The target is a CBS domain-containing protein from Rhodanobacteraceae.

Target sequence: MQVHKLCTHQVVSVSPAASVTEAARLMRQRHVGMLVVVEQPNGERIPVGVLTDRDIVIQVVAPEVPCAQLRVDEVMTRDPATCSHDELLLDAVARMRTHGVRRLPVLNAKGGLCGLLSLDDIYGALGVYLQEMSRALVRGQVREMEARP

Starting nanobody, numbered sequentially along the chain: QVQLVETGGGLVQTGGSLRLSCKASGRTSSIDAMGWFRQAPGKERDFVAKINWSSGSTTYADSVKGRFTISRDNASNMVYLLMNNLKPEDTAVYYCAAGNLSAGGGRYPQWYDYWGQGTQVTVSS

Predicted complex (target, then binder):
């Protein structure tokens, strides 16, 4: 199974020059806990970092850093681990384990951001498969009971 | 605990150079960055420069870019600030700072847990 079949294709992104306050408002508005930080040379969204709500709590709120003029690029995790849209899902999951992350930005062939793969989406898909396998097992038992009372 | 000791301050003429040194001791494994701040009389502590302890990546305030160089010697737990082309506005008490910044940018003093006593740099016209 390739990554693009399971990833979220509408990825919320932000500029490294944006304020942390703007980023936090975007997280609230879009109901996300992570933004991919992108630069857009030549129109492709090139990931340069990731910013999470936890980053804001730990690096801004807890130490009481003045937030008003603080930029995203001063708080973000630089050079994030990424995956290719056509790479095998299991290889991407192994990269999550190796880097200790629950999400990977997904890149198209040009290196541009085209998706976000999350461990939550993978768990959701596995749950659907388990449910379908259980229904197939029950259906087989019902057919046997109906054929042989 | 980490202790920081600055040396190398003094009086220098405009256009001159100085090198500040900062020796870190104690539980230095608890820090991932060191930097320099400066405080002129009546002003807030201003960011000067930061160096990441592991990667060696550096960050500078705009006012000192191209004139100051931060460097490190991991073997001796030393950080240096080479200050070239000094100007009267560089006159301040210079503080060495250290902390675990993780991914933080480093320009705010609130990110640093440990501070030196400071060393005076005076640039005469």
């Amino acid at each position: 199974m390739q990554v693009h079949k399971l990833c979220t294709h509408q990825v919320v992104s932000v500029s490294p020059a944006a304020s942390v306050t703007e980023a936090a408002r975007l997280m609230r508005q879009r109901h996300v806990g992570m933004l991919v930080v992108v630069e857009q040379p030549n129109g492709e969204r090139i990931p340069v970092g990731v910013l999470t709500d936890r980053d804001i709590v730990i690096q801004v709120v807890a130490p009481e850093v003045p937030c008003a003029q603080l930029r995203v690029d001063e708080v973000m995790t630089r050079d994030p681990a990424t995956c290719s849209h056509d790479e095998l899902l299991l290889d991407a999951v192994a990269r999550m384990r190796t880097h200790g992350v629950r999400r990977l930005p997904v890149l198209n062939a040009k290196g541009g951001l085209c998706g976000l793969l999350s461990l939550d989406d993978i768990y959701g898909a596995l749950g659907v498969y388990l449910q379908e396998m259980s229904r197939a097992l029950v259906r087989g038992q019902v057919r046997e009971m109906e054929a042989r009372p | 605990q980490v202790q920081l000791v600055e040396t190398g301050g003094g009086l220098v003429q405009t256009g001159g150079s100085l090198r500040l040194s900062c020796k870190a001791s104690g539980r230095t494994s608890s820090i991932d960055a060191m930097g320099w701040f400066r405080q002129a009389p009546g002003k807030e502590r201003d960011f000067v420069a930061k160096i990441n302890w592991s990667s060696g990546s550096t960050t500078y305030a705009d006012s000192v870019k191209g004139r100051f160089t931060i460097s490190r010697d991991n073997a001796s737990n030393m950080v240096y600030l080479l200050m070239n082309n000094l100007k009267p506005e560089d006159t301040a008490v210079y503080y060495c700072a250290a902390g675990n910044l993780s991914a933080g940018g480093g320009r705010y003093p609130q990110w640093y847990d440990y501070w030196g006593q400071g060393t005076q740099v005076t640039v005469s016209s």

All structures and outcomes here are computed, with each predicted complex judged at its interface, and none is measured.

What happens with tyrosine in place of the binder's Gly105 and leucine in place of Trp111, both in the CDR3 loop?

Result: The pair is predicted to be very harmful, and the mutant has no reliable pose. Gly105 normally forms a backbone-to-backbone hydrogen bond with the target's Glu74, while Trp111 bonds to the backbone of the target's Gln59 and rests against Val65 and Leu70. Tyrosine may crowd the close backbone approach, and leucine offers less surface than tryptophan. Either could be responsible.

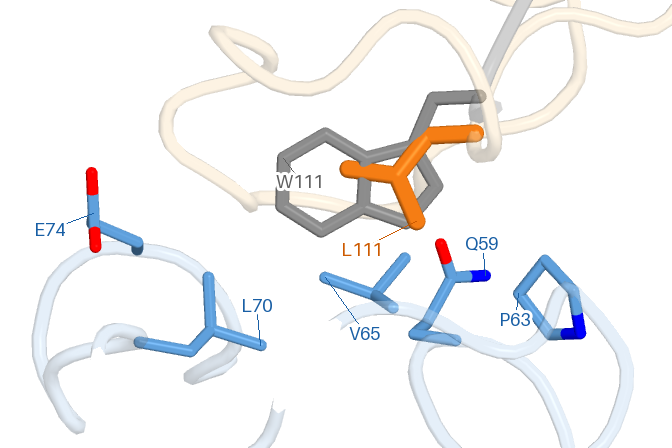
Leucine in place of Trp111 near the target's Gln59, Val65 and Leu70, with the old side chain gray, the new one orange and target residues blue. Dashes in these pictures mark polar contacts in a single prediction; the text goes by what most predictions agree on, which may be fewer bonds.

How does the starting design fare with aspartate in place of both Asn100 and Ala103 in CDR3?

Result: Together they are predicted to be helpful, and this mutant becomes the current lead. Asp100 grazes the target's Gln59, where asparagine had no steady contact. Asp103 trades alanine's faint contacts with the target's Gln59 and Glu74 through Thr77 for a light touch on Arg78, whose positive charge may suit it. The binder also gains a hydrogen bond from Ser102 to the target's Glu74 backbone, and its Gln110 settles against the target's Val65, so the benefit may be indirect.

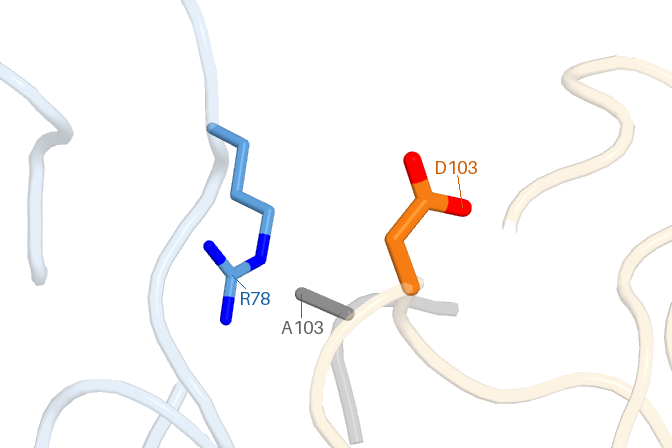
Aspartate in place of Ala103 beside the target's Arg78, with the old binder laid onto the new pose.

What if the current lead takes lysine in place of Gly105 and phenylalanine in place of Arg107?

Result: The prediction is that this is very harmful, with no dependable pose. Arg107, despite lying near the target's like-charged Arg71, forms a salt bridge with the target's Glu74 and a hydrogen bond to the Gln69 backbone. Phenylalanine's side chain can do neither. Gly105 is also replaced, so the blame cannot be divided.

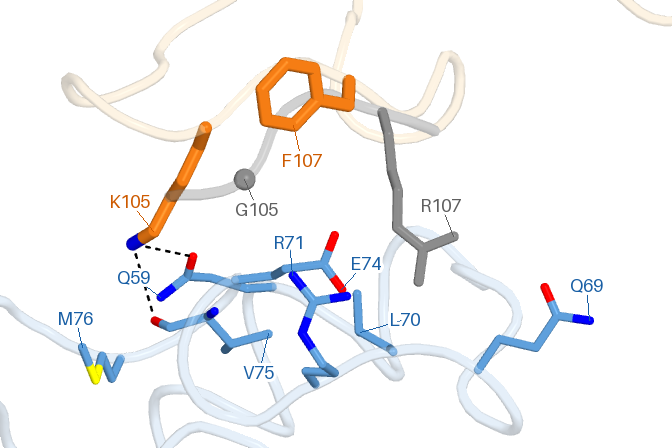
Lysine in place of Gly105 and phenylalanine in place of Arg107, near the target's Gln69, Arg71 and Glu74.

Does asparagine in place of Asp32, in CDR1, make a difference?

Result: It is predicted to be helpful, and the mutant is now the current lead. The substitution removes a negative charge while preserving shape. Neither residue touches the target steadily, so the contacts do not explain the gain.

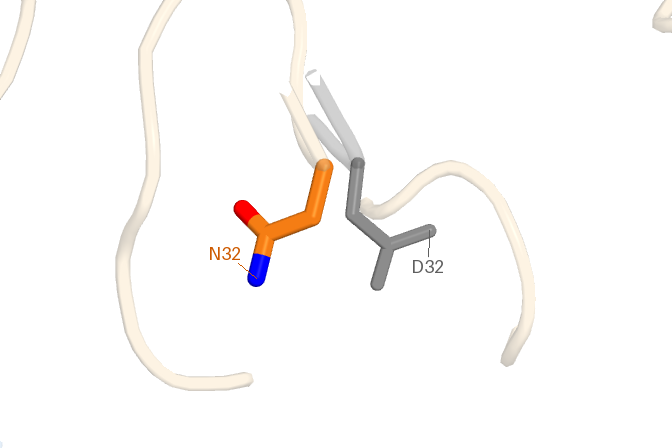
Asparagine in place of Asp32, with no target residue close enough to be drawn.

What does aspartate in place of Gly105 do on its own?

Result: This substitution is predicted to be very harmful, again leaving no trustworthy pose. Aspartate would put a negative charge near the target's acidic Glu74. Since mutants with tyrosine and lysine here also lose their pose, the likelier shared cause is that the backbone bond to Glu74 needs glycine's small size or flexibility.

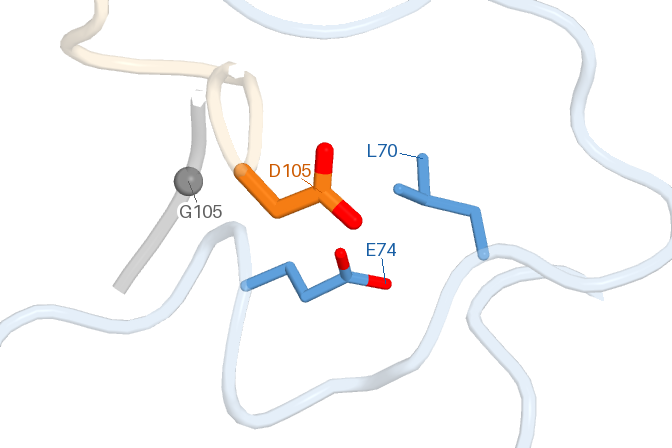
Aspartate in place of Gly105 near the target's Leu70 and Glu74, with the mutant laid onto the earlier pose.

And aspartate in place of the neighbouring Gly104?

Result: This too is predicted to be very harmful, and the mutant cannot be placed with confidence. Gly104 only brushes the target's Asp73, Glu74 and Arg78. Its value may lie in letting the loop turn beside them.

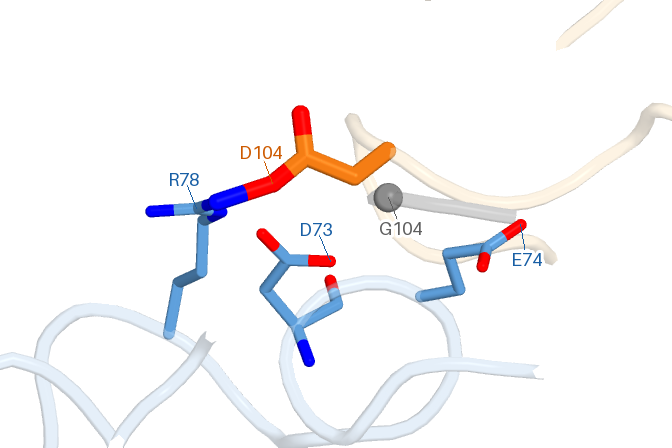
Aspartate in place of Gly104, with the target's Asp73, Glu74 and Arg78.

What follows from glutamate in place of Asp100 and glutamine in place of Ser102?

Result: Lengthening these side chains together is predicted to be very harmful. Asp100 grazed the target's Gln59, and Ser102 bonded to the target's Glu74 backbone while lying against Val75. Neither replacement holds a steady contact. The binder's Gln110 also leaves the target's Val65, and its Trp111 loses a hydrogen bond to the target's Gln59, suggesting that the loop shifts.

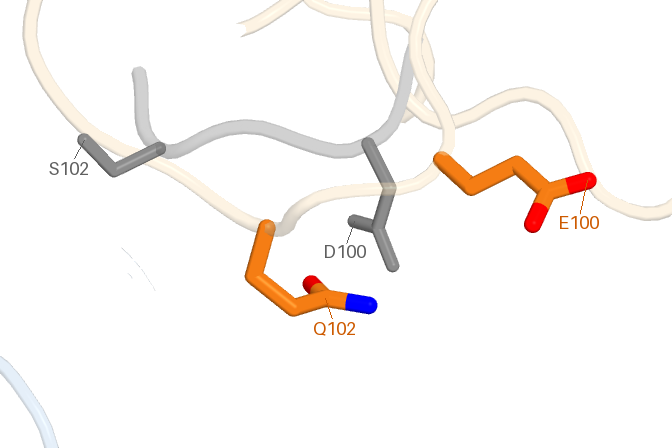
Glutamate in place of Asp100 and glutamine in place of Ser102, with the old binder laid onto the new pose and no target residue close enough to draw.

How does glutamate in place of Gly104 fare?

Result: It is predicted to be very harmful. Glu104 presses against the target's Glu74 and forms a salt bridge with Arg78. But the binder's Ser102 loses its hold on the target's Glu74 and Val75, and its Trp111 loses a bond to the target's Gln59. An attractive new contact can apparently cost more elsewhere than it earns.

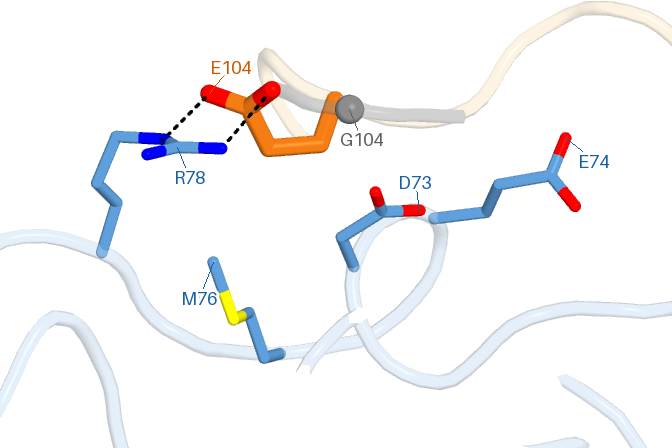
Glutamate in place of Gly104 among the target's Asp73, Glu74 and Arg78.

What about lysine in place of Gly104 with arginine in place of Gln110?

Result: The combination is predicted to be very harmful. Lys104 lies against the target's Asp73 and Arg78, and Arg110 exchanges the target's Val65 for Pro63 and a salt bridge with Glu64. The binder's Asp103 and Trp111 gain some packing too. Yet Gly105 loses its backbone bond to the target's Glu74, Arg107 stops packing on that residue, and Trp111 drops a bond to the target's Gln59. These central contacts seem to matter more.

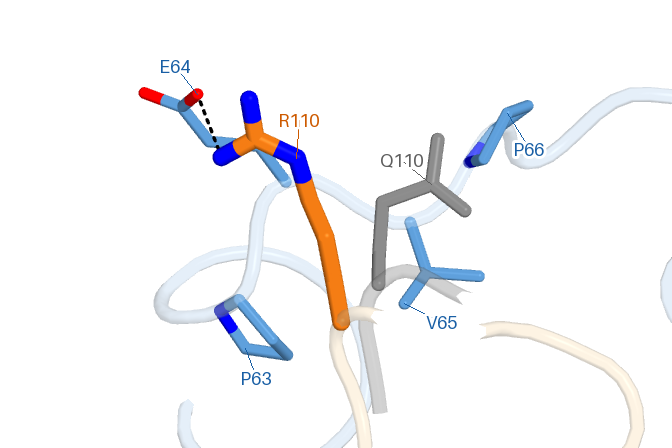
Arginine in place of Gln110 beside the target's Pro63, Glu64 and Val65.

What is the effect of arginine in place of Ser102?

Result: It is predicted to be harmless, with no clear gain, so the current lead stays. Arginine gives up serine's bond to the target's Glu74 backbone but keeps the contact with Val75, forms a salt bridge with Asp55, bonds to Thr77 and leans on Gln59. The binder's Trp111 loses a hydrogen bond to that same Gln59, which may offset the gains.

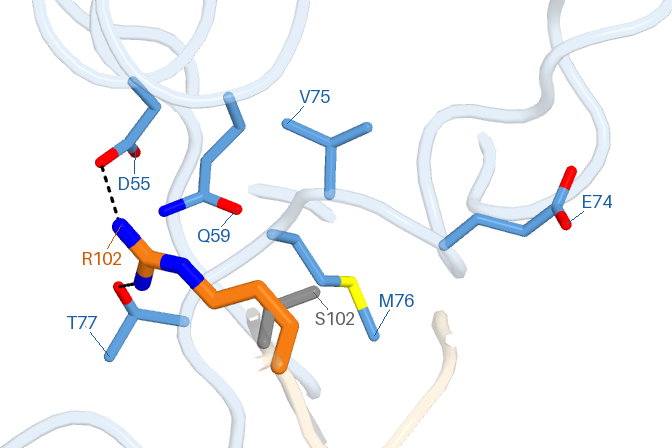
Arginine in place of Ser102, with the target's Asp55, Gln59, Val75 and Thr77.

How does the current lead respond to proline in place of Leu101 and phenylalanine in place of Gly104?

Result: The pair is predicted to be harmful. Like leucine, Pro101 just skims the target's Gln59, while Phe104 rests on the target's Arg78. No lost bond explains the decline, though adding proline and removing glycine both restrict the shapes a loop can take.

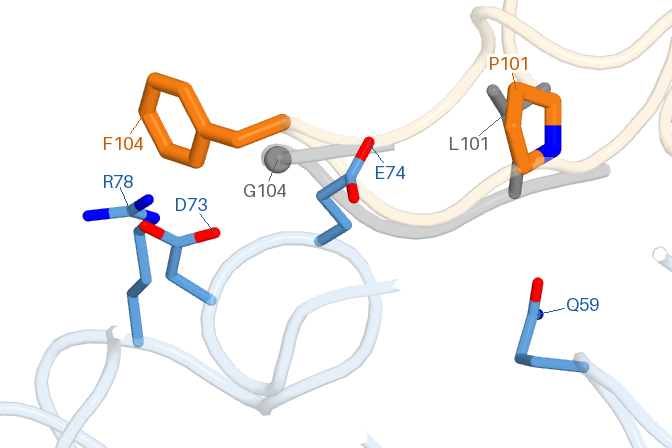
Proline in place of Leu101 and phenylalanine in place of Gly104, near the target's Gln59, Glu74 and Arg78.

What about methionine in place of Leu101 and threonine in place of Gly104?

Result: These substitutions are predicted to be harmful together. Met101 keeps the faint contact with the target's Gln59. Thr104 bonds to the target's Asp73 backbone and sits against Glu74 and Arg78. Added contacts again bring no benefit, consistent with a need for glycine at 104, though methionine may contribute.

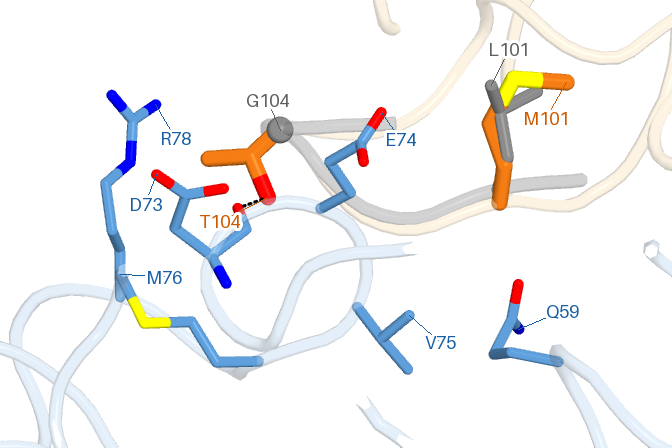
Methionine in place of Leu101 and threonine in place of Gly104, near the target's Gln59, Asp73, Glu74 and Arg78.

What comes of arginine in place of Asp100 and methionine in place of Trp111?

Result: A harmful effect is predicted. Arg100 finds no steady partner. Met111 still covers the target's Val65 and Leu70 but lacks tryptophan's hydrogen bonding to Gln59. The binder's Ser102 and Gly105 both release the target's Glu74 backbone, with Ser102 bonding to the Asp73 and Met76 backbones instead. Hydrophobic packing alone may not hold the loop in position.

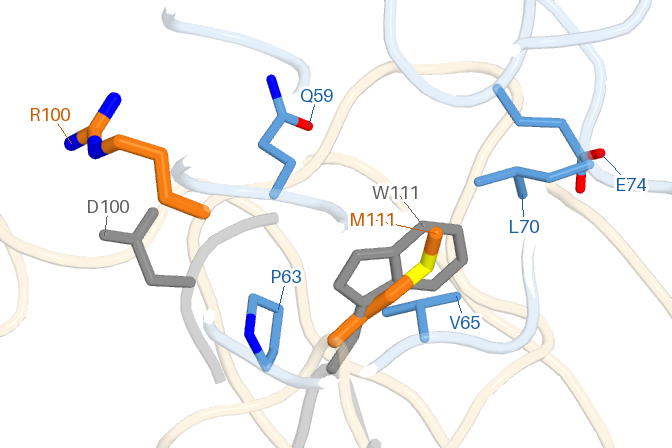
Arginine in place of Asp100 and methionine in place of Trp111, with the target's Gln59, Val65 and Leu70.

How do histidine in place of Ser102 and tryptophan in place of Tyr108 work out?

Result: They are predicted to be very harmful. His102 trades the bond to the target's Glu74 for backbone bonds to Val75 and Met76, and presses on Gln59. Trp108 keeps tyrosine's contacts with the target's Val65, Pro66 and Leu70 and adds Gln69. The binder's Trp111 gains the target's Pro63 but loses a bond to Gln59, while its Arg107 and Gln110 lose packing. The larger rings may displace their neighbours.

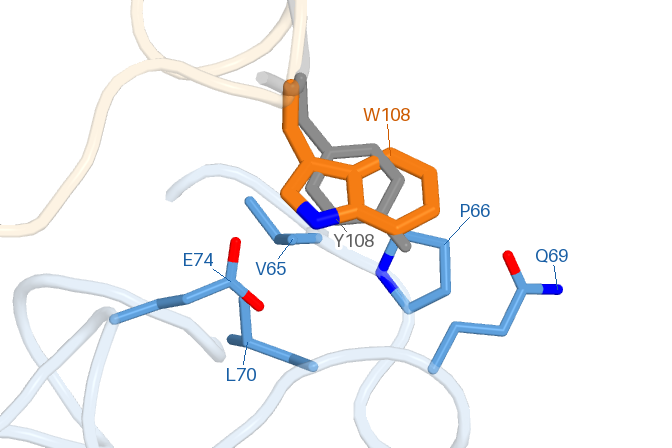
Tryptophan in place of Tyr108 against the target's Val65, Pro66, Gln69 and Leu70.

What if histidine in place of Ser102 comes with isoleucine in place of Ser57, in CDR2?

Result: This pairing is also predicted to be very harmful. Ile57 loses serine's slight contact with the target's Arg78. His102 bonds to the target's Met76 backbone and again presses on Gln59, with no salt bridge to Asp55. The binder's Trp111 loses a bond to that Gln59, and its Gln110 slides from the target's Val65 to Pro63. Histidine is the common suspect, though it is never tested alone.

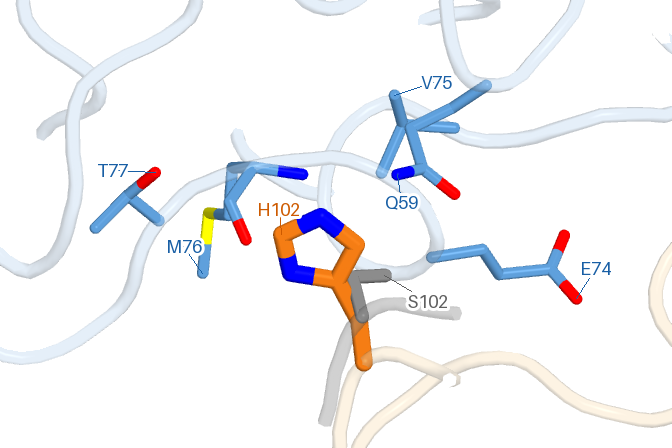
Histidine in place of Ser102 near the target's Gln59, Val75 and Met76.

What happens with threonine in place of Asp100 and tryptophan in place of Gln110?

Result: The change is predicted to be very harmful, and no credible pose emerges. Asp100 had only a marginal contact with the target's Gln59, and Gln110 lay against the target's Val65. Tryptophan may be too bulky there, but threonine's part is unknown.

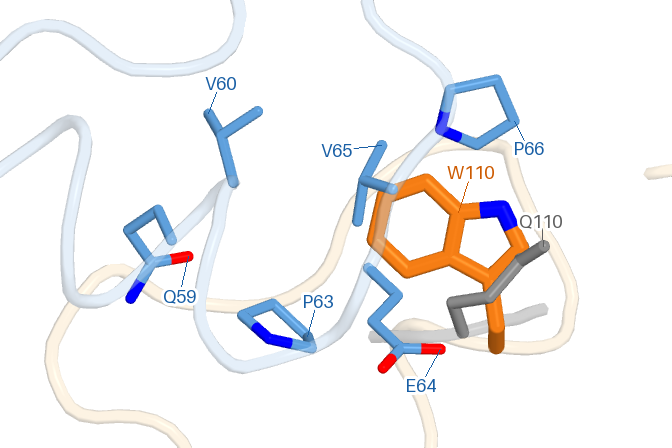
Tryptophan in place of Gln110 near the target's Pro63, Glu64 and Val65, with the mutant laid onto the earlier pose.

How does phenylalanine in place of Asp100 combine with aspartate in place of Gly104?

Result: The two are predicted to be harmful, though less so than Asp104 alone. Phe100 still only grazes the target's Gln59, so the contacts leave that difference unexplained. Asp104 forms a salt bridge with the target's Arg78, but the binder's Gly105 loses its bond to the target's Glu74 and its Gln110 leaves the target's Val65.

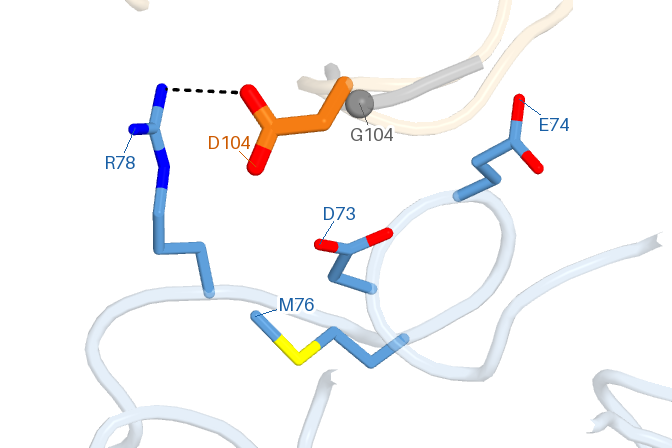
Aspartate in place of Gly104 near the target's Asp73, Glu74 and Arg78.

What do valine in place of Leu101 and lysine in place of Ser102 do?

Result: The pair is predicted to be helpful, making this mutant the current lead. Val101 brushes the target's Gln59 as leucine did. Lys102 replaces serine's bond to the target's Glu74 with a salt bridge to Asp55 and a hydrogen bond to Thr77, and lies along Gln59 and Val75. Arginine made the same contacts, but here the binder's Trp111 keeps all its bonding to the target's Gln59. Slimmer lysine may fit better, although valine could share the credit.

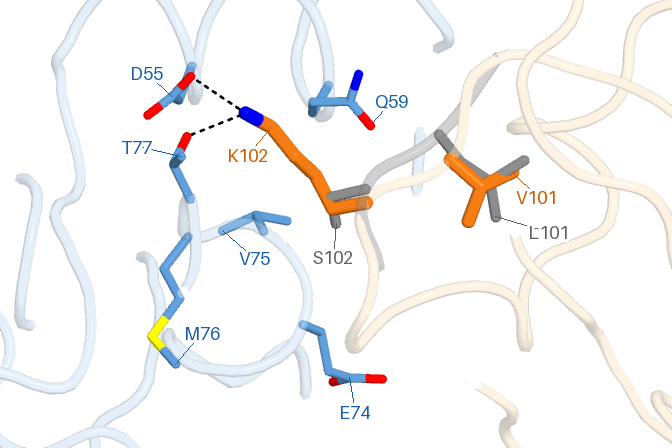
Valine in place of Leu101 and lysine in place of Ser102, with the target's Asp55, Gln59, Val75 and Thr77.

This mutant is the best overall, carrying Asn32, Asp100, Val101, Lys102 and Asp103. It is predicted to be far better than the start, with a confidently modelled interface.

Final sequence: QVQLVETGGGLVQTGGSLRLSCKASGRTSSINAMGWFRQAPGKERDFVAKINWSSGSTTYADSVKGRFTISRDNASNMVYLLMNNLKPEDTAVYYCAAGDVKDGGGRYPQWYDYWGQGTQVTVSS

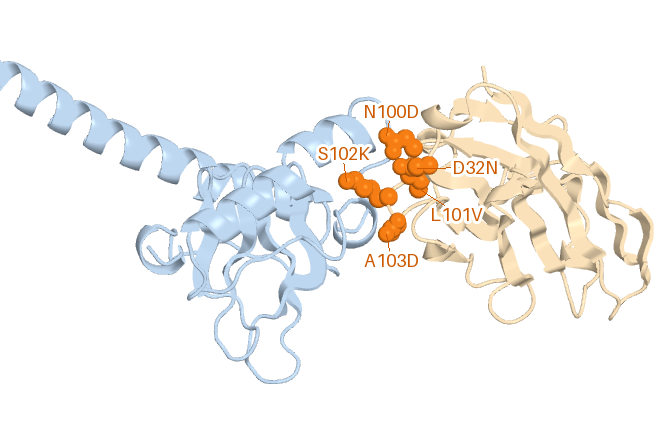
The whole final complex, with the target pale blue, the binder pale orange and the side chains that differ from the start as orange spheres.

For this target, the predictions favor an interface carried by CDR3. Glycine at binder position 105 pairs with the target's Glu74 backbone, and arginine at 107 engages that residue's charge. Tyr108, Gln110 and Trp111 cover the target's hydrophobic patch of Val65, Pro66 and Leu70, with tryptophan also hydrogen bonding to Gln59. Position 102 suits a long, slender, positive side chain that reaches the target's Asp55 and Thr77. Neutral asparagine is favored over aspartate at 32, while Asp100, Val101 and Asp103 are supported only as parts of paired substitutions.

The predictions argue against any replacement tried for Gly104 or Gly105 and, less directly, against histidine at 102 or bulkier residues at 108 and 110. They also disfavor new salt bridges that come at the expense of the binder's hold on the target's Glu74 and Gln59.